# Shaping a nanobody against a CarD-like domain

The target is a CarD-like/TRCF RNAP-interacting domain-containing protein from Actinomycetes, possibly just one domain of it. Its site spans short strands and loops, mixing hydrophobic side chains, acidic groups and accessible backbone. All structures and binding changes here are computed predictions that no measurement has confirmed.

Target sequence: MTTPAPARRRHLATSPFPPKPDVVITQFAVGDKVCHDSYGVGRVTGVEAHAVTVDFSSRTVRVVSPFSKMEHL

Starting nanobody, the first running best: QVQLQESGGGLVQPGGSLRLSCAASGFTFIFYSYRWYRQAPGEEREFVAFINRDGDVTNYADSVKGRFTISRDNGKNTLYLQMNSLKPEDTAVYFCVAKFIGRPSSWGQGTQVTVSS

The predicted pose of the binder on its target:
Amino acid sequence: MTTPAPARRRHLATSPFPPKPDVVITQFAVGDKVCHDSYGVGRVTGVEAHAVTVDFSSRTVRVVSPFSKMEHL
Amino acid sequence: QVQLQESGGGLVQPGGSLRLSCAASGFTFIFYSYRWYRQAPGEEREFVAFINRDGDVTNYADSVKGRFTISRDNGKNTLYLQMNSLKPEDTAVYFCVAKFIGRPSSWGQGTQVTVSS
């Protein structure tokens, strides 16, 4: 037996309001310009619960939380 | 707390050069990354240049690449912007910005650069 969607049904146990985004999700959105202390300036191209994907000039990096070296430009 | 003071702005002819300085005090300079932004009248602030904490990563807006150089002197607690081959489009107030990750950015008051014949 697989569990194809029981995690999705877990949303029914949440509050009647949409859950607030955690600090990681609220901090970055797709299209944001960011700077990273190691990779320089880039643009967010994807957002996950605990990571963002960023296009830094000629390379793309998946940066995981906590974002100790990255911030908005 | 964090205090930033820009200097070195002025009136210059097209093709000329200026070096902007940003003197920093009230914090440990080497733990911060730095940026230059500029704002022309009636426009939004525009990113110009970035330098990381260690000084080994820099980035520039496309409009200034090859003409502007950001640098930092950790011994003098000073950030610089060397501006060469200046164009009228570079006319703006230039701001230095200090950033420690997880804290709000600290902005200087700005210095005017005017490029006109």

Numbering is sequential along each chain rather than by an antibody scheme. Every substitution is in the binder, and each step builds on the running best.

## Step 1

Problem. Phe50 in CDR2 rests on the target's Cys35, Gly40 and Val41, and Ile101 in CDR3 on its Ser68 and Lys69. With Phe50→Leu/Ile101→Pro, is predicted binding tightened or loosened?

Solution. Loosened, by the look of it, and no reliable pose emerges. Leucine offers less surface and proline restricts the backbone, but their effects cannot be separated here.

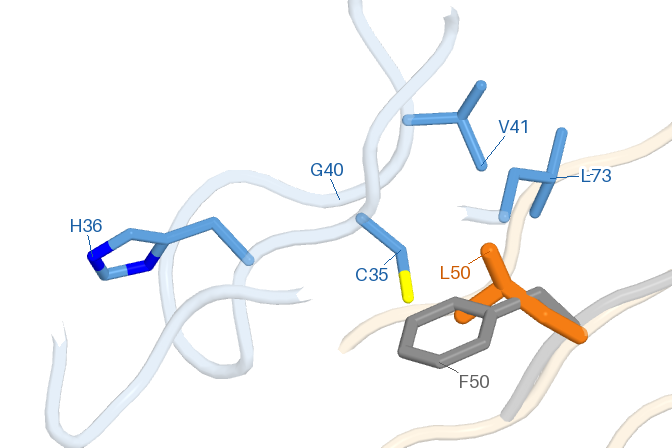
Phe50→Leu near the target's Cys35, Gly40 and Val41, with the old side chain gray, the new one orange and target residues blue. Each close-up shows one of several predicted models, with close polar atoms joined by dashes; the text goes by what most predictions agree on, which may be fewer bonds.

## Step 2

Problem. Asn59 in CDR2 lies against the target's Gly40 and Val41, hydrogen-bonding to the Val41 backbone. After Asn59→Gln, is the binder predicted to attach better?

Solution. No, less well, and its placement is uncertain. Glutamine keeps the amide, but its extra carbon may carry that group past its backbone partner.

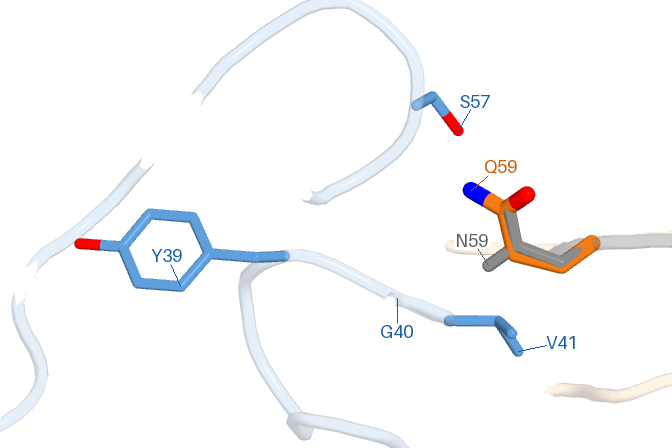
Asn59→Gln near the target's Gly40, Val41 and Ser57.

## Step 3

Problem. Asn52 in CDR2 touches the target's Asp37 and hydrogen-bonds to its backbone, while Phe100 has no steady partner. Would you keep or drop Asn52→Asp/Phe100→Leu?

Solution. Drop it; predicted binding suffers greatly, with no dependable pose. Aspartate loses the amide's donor hydrogens and could repel the target's Asp37, though Leu100 may share the blame.

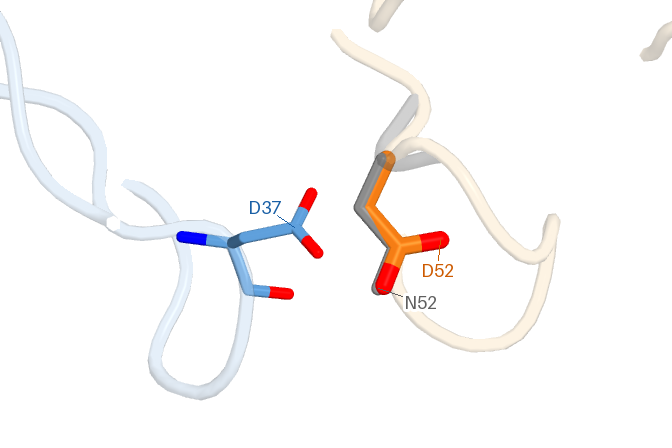
Asn52→Asp beside the target's Asp37.

## Step 4

Problem. Arg53 contacts the target's Asp37, partly through a backbone hydrogen bond, and Ile101 meets its Ser68 and Lys69. Does Arg53→Ser/Ile101→Val tighten or loosen modelled binding?

Solution. Seemingly neither, so the running best stays. Val101 keeps both partners, but Ser53 only grazes Asp37, and Lys99 loses its salt bridge to the target's Glu71. New hydrogen bonds, from Asn52 and Gly102 to the target's backbone at Ser38 and Ser68 respectively, may compensate.

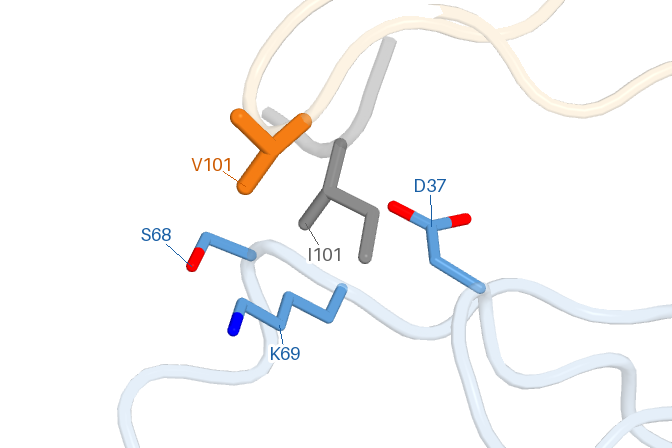
Ile101→Val near the target's Ser68 and Lys69.

## Step 5

Problem. Arg35 in CDR1 forms a salt bridge with the target's Glu71, hydrogen-bonds to its His72 backbone and leans on its Leu73. After Arg35→Leu, is attachment expected to be better than before?

Solution. Yes, it is predicted to be better, and this becomes the running best. Leu35 keeps the Leu73 contact. The binder's Lys99 takes over the His72 hydrogen bond and reaches Leu73, while Ile101 gains the target's Met70. Arginine and lysine may have been competing for one patch, so removing a salt bridge can help when a neighbor already serves the same acid.

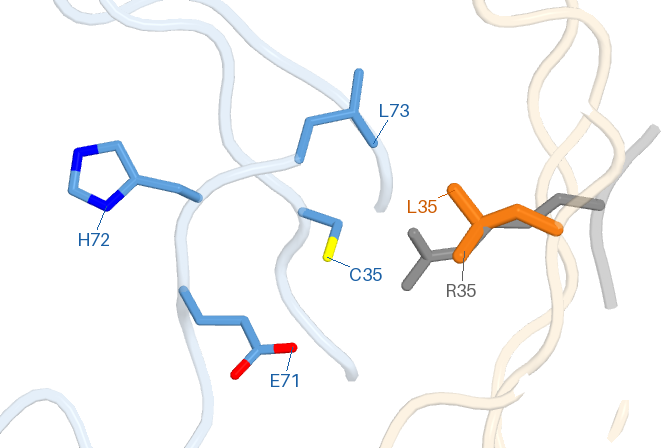
Arg35→Leu near the target's Glu71, His72 and Leu73.

## Step 6

Problem. Asn59 bonds to the target's Val41 backbone, and Ile101 now lies along its Lys69, Met70 and Glu71. Would you keep or drop Asn59→Met/Ile101→Trp?

Solution. Drop it; computed binding falls sharply and the pose is unresolved. Methionine cannot replace the amide's hydrogen bond, and tryptophan may crowd the target. Either could be responsible.

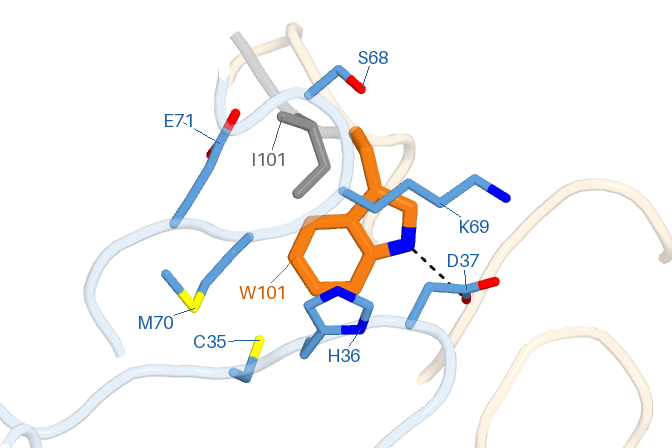
Ile101→Trp near the target's Lys69, Met70 and Glu71.

## Step 7

Problem. Leu35 touches the target's Leu73, Ile101 covers its Lys69 to Glu71, and Gly102 brushes Glu71. With Leu35→Trp/Ile101→Glu/Gly102→Phe, is predicted binding tightened or loosened?

Solution. Greatly loosened, it appears, with no trustworthy pose. Two large rings need room, and a new acid near the target's Glu71 could be repelled, but no single cause is isolated.

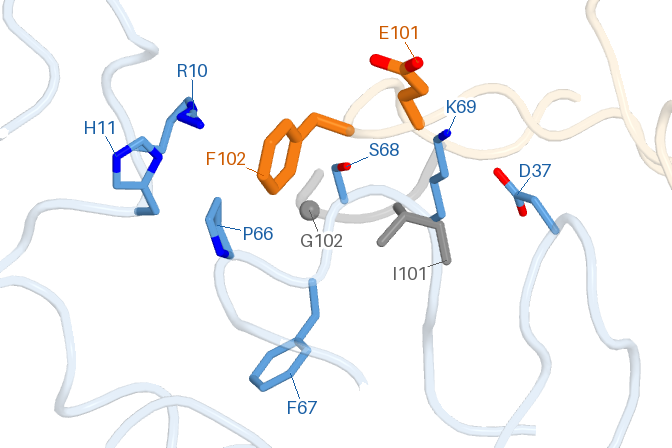
Ile101→Glu/Gly102→Phe with the target's Asp37, Phe67, Ser68 and Lys69.

## Step 8

Problem. Asn59 holds the target's Val41 backbone, Phe100 skims its Glu71, and Ile101 rests on its Lys69 to Glu71. After Asn59→Met/Phe100→Arg/Ile101→Asp, should the binder attach better?

Solution. No, far less well in the prediction, which finds no settled pose. As in the previous step, an acid replaces Ile101 near the target's Glu71, although the missing Asn59 amide or the new arginine could also matter.

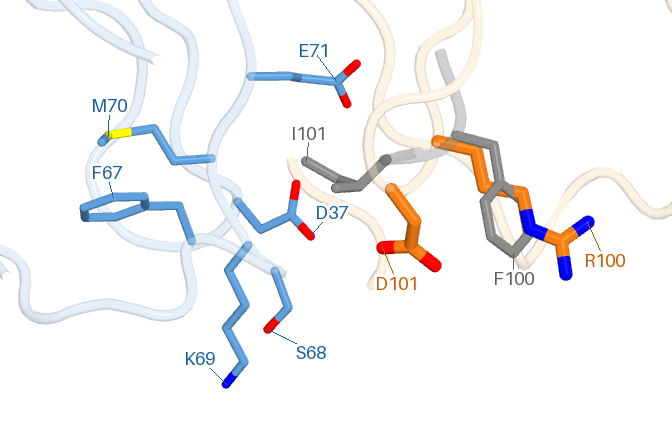
Phe100→Arg/Ile101→Asp near the target's Lys69, Met70 and Glu71.

## Step 9

Problem. Gly102 makes only fleeting contact with the target's Glu71. Would you keep or drop Gly102→Met?

Solution. Drop it; predicted binding suffers. Met102 merely grazes the target's Phe67 and Glu71, and Lys99 leaves the target's Leu73. The long side chain seems to disturb CDR3 without finding useful packing.

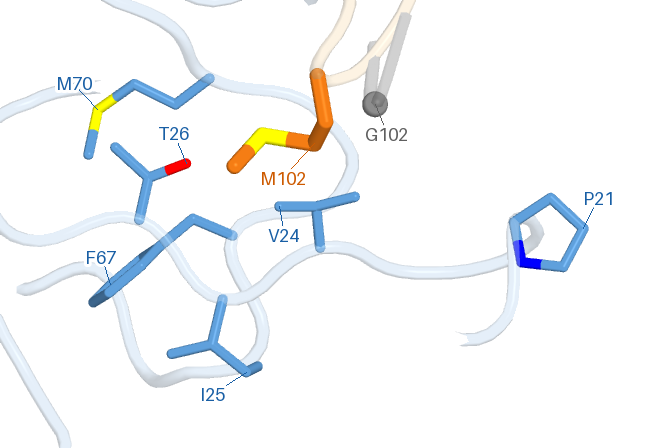
Gly102→Met with the target's Val24, Ile25, Phe67 and Met70.

## Step 10

Problem. Arg53 now has a salt bridge as well as a backbone hydrogen bond to the target's Asp37. Val57 skirts the target's Asp37 to Gly40, and Phe100 its Glu71. Does Arg53→Tyr/Val57→Ile/Phe100→His tighten or loosen computed binding?

Solution. It loosens it greatly, by the look of it, leaving the pose in doubt. Tyrosine cannot form the salt bridge, but step 4 tolerated losing this arginine, so added bulk or His100 may matter more.

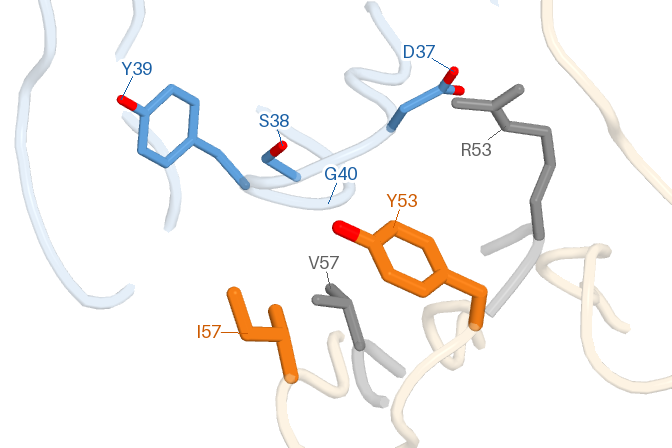
Arg53→Tyr/Val57→Ile beside the target's Asp37, Ser38, Tyr39 and Gly40.

## Step 11

Problem. Phe50 still covers the target's Cys35, Gly40 and Val41. After Phe50→Leu alone, is the binder predicted to attach better?

Solution. No, much less well, and it cannot be placed reliably. Glycine leaves the target's backbone exposed, and a flat ring probably covers that surface better than branched leucine does.

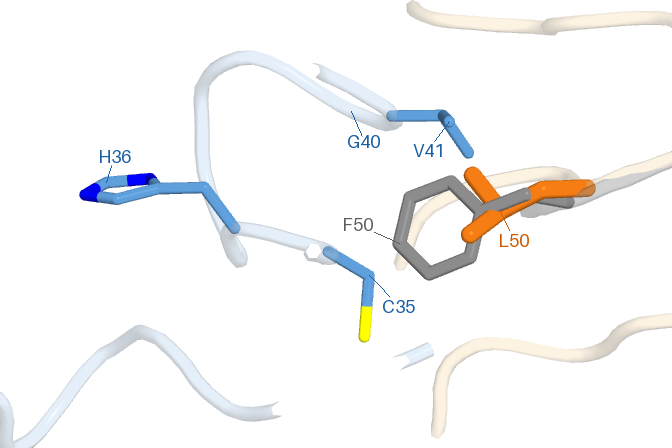
Phe50→Leu near the target's Cys35, His36, Gly40 and Val41.

## Step 12

Problem. The same ring lies on the target's Cys35, Gly40 and Val41. Would you keep or drop Phe50→Asn?

Solution. Drop it; modelled binding suffers badly, with no credible pose. A small polar amide probably leaves this largely nonpolar patch poorly covered.

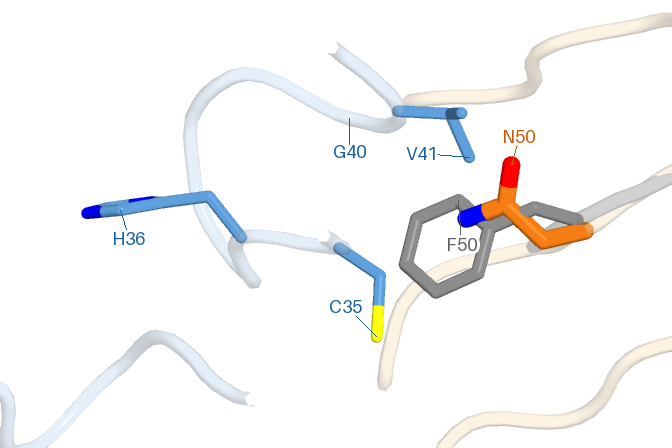
Phe50→Asn near the target's Cys35, Gly40 and Val41.

## Step 13

Problem. Leu35 meets the target's Leu73, and Asn52 bonds to its Asp37 backbone. With Leu35→Val/Asn52→His, is predicted binding tightened or loosened?

Solution. Much loosened, it seems, and no pose is well supported. Histidine may not reproduce the compact amide's bonding geometry, though the shorter valine could contribute.

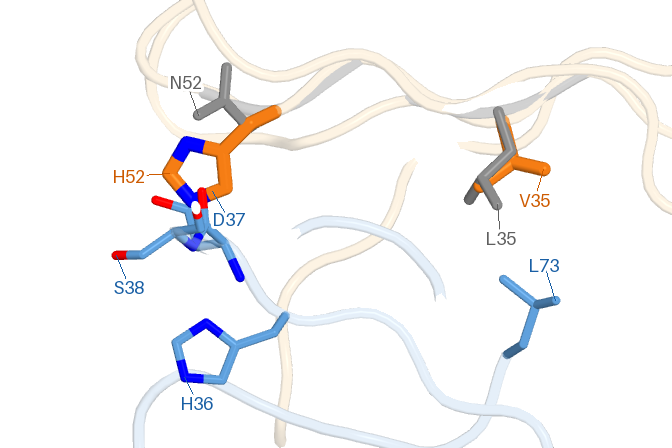
Leu35→Val/Asn52→His with the target's Asp37, Ser38 and Leu73.

## Step 14

Problem. Phe50 sits on the target's Cys35, Gly40 and Val41. After Phe50→Trp, is attachment expected to be better?

Solution. No, it is predicted to be weaker. Trp50 keeps Gly40 and Val41 but trades Cys35 for the target's Asp37 and Tyr39. The binder's Asn52 and Arg53 both lose their hydrogen bonds to Asp37. The larger ring apparently displaces its neighbors, suggesting that size matters here as well as flatness.

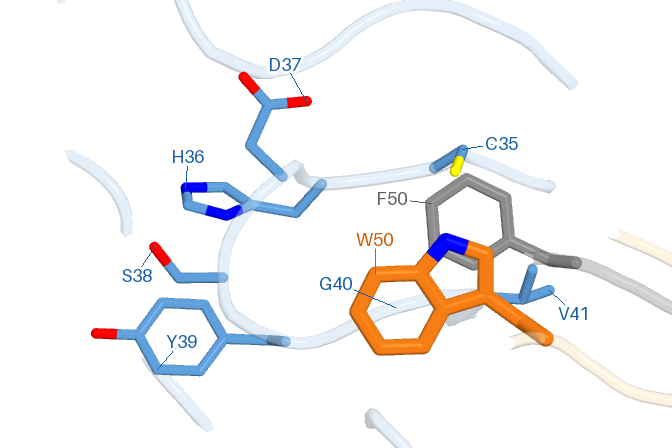
Phe50→Trp near the target's Asp37, Tyr39, Gly40 and Val41.

## Step 15

Problem. Lys99 forms a salt bridge with the target's Glu71, bonds to its His72 backbone and touches its Cys35 and Leu73. Ile101 lies along the target's Lys69 to Glu71, and Gly102 brushes Glu71. Would you keep or drop Lys99→Arg/Ile101→Pro/Gly102→Asn?

Solution. Keep it; predicted binding improves, making this the running best. Arg99 forms salt bridges with both Asp37 and Glu71 of the target and bonds to its Ser68 backbone, while Pro101 and Asn102 rest against Ser68. The binder's Ser33 gains a hydrogen bond to Asp37, and Asn52 switches to the target's Ser38 backbone. Phe50 trades Val41 for Asp37, and Leu35 slips away from Leu73.

Arginine's broad guanidinium group can serve several partners at once, which plausibly explains the gain. Proline may also steady the loop, however, and the credit belongs to the three together.

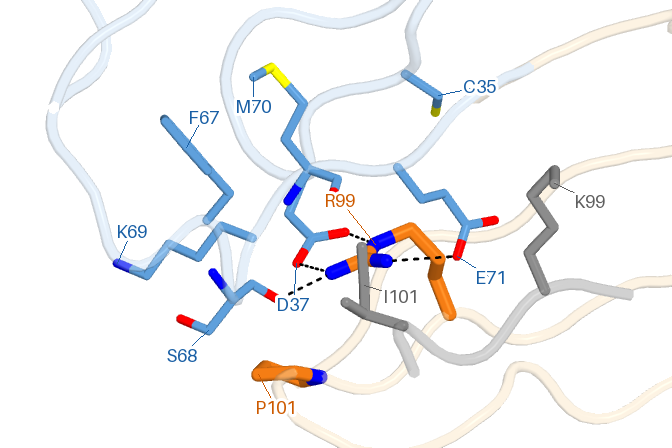
Lys99→Arg/Ile101→Pro near the target's Asp37, Ser68 and Glu71.

## Step 16

Problem. Asn52 now bonds to the target's Ser38 backbone, and Asn102 touches its Ser68. Does Asn52→His/Asn102→Ser tighten or loosen predicted binding?

Solution. It loosens it sharply, by the look of it, with no clear pose. Both variants carrying His52 fare badly, suggesting a poor fit against this target loop, although neither tests it alone.

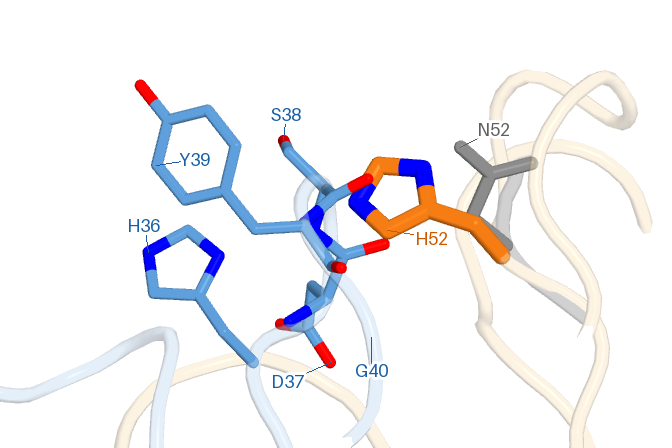
Asn52→His beside the target's Asp37, Ser38 and Tyr39.

## Step 17

Problem. Leu35 only grazes the target's Cys35 and Leu73, while Arg99 links its Asp37, Glu71 and Ser68. After Leu35→Val/Arg99→Gln, should the binder attach better?

Solution. No, it is predicted to attach less well. Val35 reaches Leu73, and Gln99 touches the target's Cys35 and bonds to its His72 backbone. Both salt bridges vanish, along with the bond from the binder's Ser33 to Asp37, and Phe50 and Asn52 return to earlier partners. Losing the charge is the likeliest cause, though valine's part is not isolated.

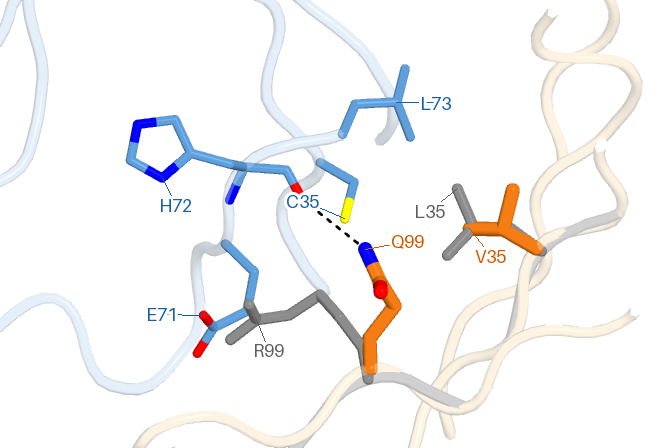
Leu35→Val/Arg99→Gln near the target's Cys35, Glu71, His72 and Leu73.

## Step 18

Problem. Neither Phe31 in CDR1 nor Gly55 in CDR2 steadily touches the target. Would you keep or drop Phe31→Leu/Gly55→Ala?

Solution. Keep it; predicted binding improves, and it becomes the running best. Neither new residue makes steady contact, so the contacts do not explain the gain. An effect on loop shape is possible.

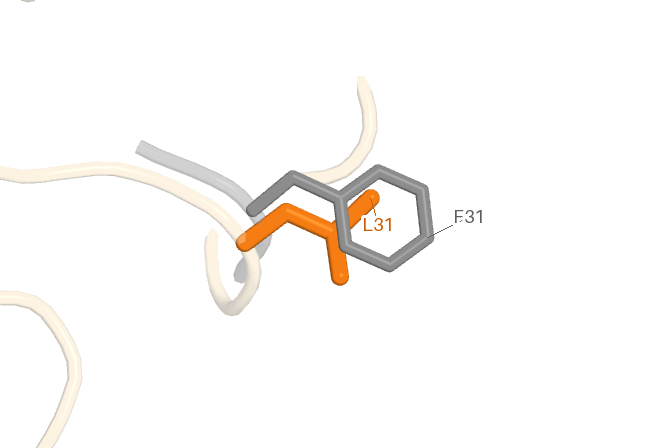
Phe31→Leu, with no target residue close enough to draw.

## What the predictions favor

The best design overall carries Phe31→Leu/Arg35→Leu/Gly55→Ala/Lys99→Arg/Ile101→Pro/Gly102→Asn. It is predicted to bind far better than the start, with a confidently modelled interface.

Final sequence: QVQLQESGGGLVQPGGSLRLSCAASGFTFILYSYLWYRQAPGEEREFVAFINRDADVTNYADSVKGRFTISRDNGKNTLYLQMNSLKPEDTAVYFCVARFPNRPSSWGQGTQVTVSS

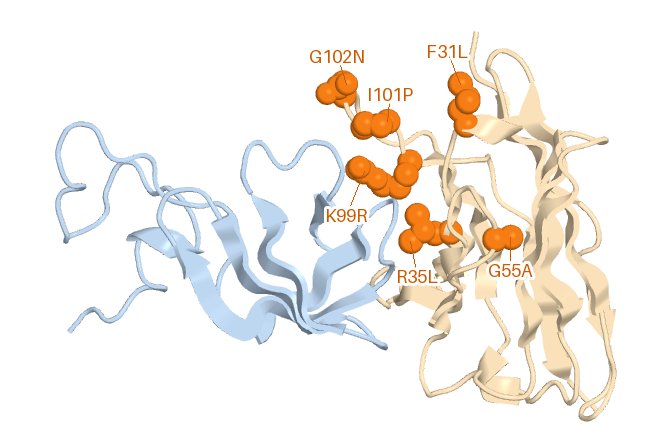
The whole final complex, with the target pale blue, the binder pale orange and side chains that differ from the start as orange spheres.

The predictions favor a binder that engages both of the site's acids. Arginine at binder position 99 bridges the target's Asp37 and Glu71, with the small hydroxyl side chains of Ser33 and Ser105 bonding to them respectively. With that charge present, binder position 35 appears better served by leucine than by a second positive residue.

Two binder rings supply packing: Phe50 on the target's Cys35, Asp37 and Gly40, and the framework's Phe47 on its Val41 and Leu73. Phenylalanine outperforms every alternative tried at 50, while 47 is untested. Short amides suit binder positions 52 and 59, where Asn52 bonds to the target's Ser38 backbone and Asn59 to its Val41 backbone and Ser57.

The predictions argue against resizing Phe50, lengthening Asn59 or placing methionine at 102. Less certainly, because these come only in combinations, they disfavor histidine at 52, a neutral residue at 99, tryptophan at 101, and acids at 52 or 101, close to the target's own negative charges.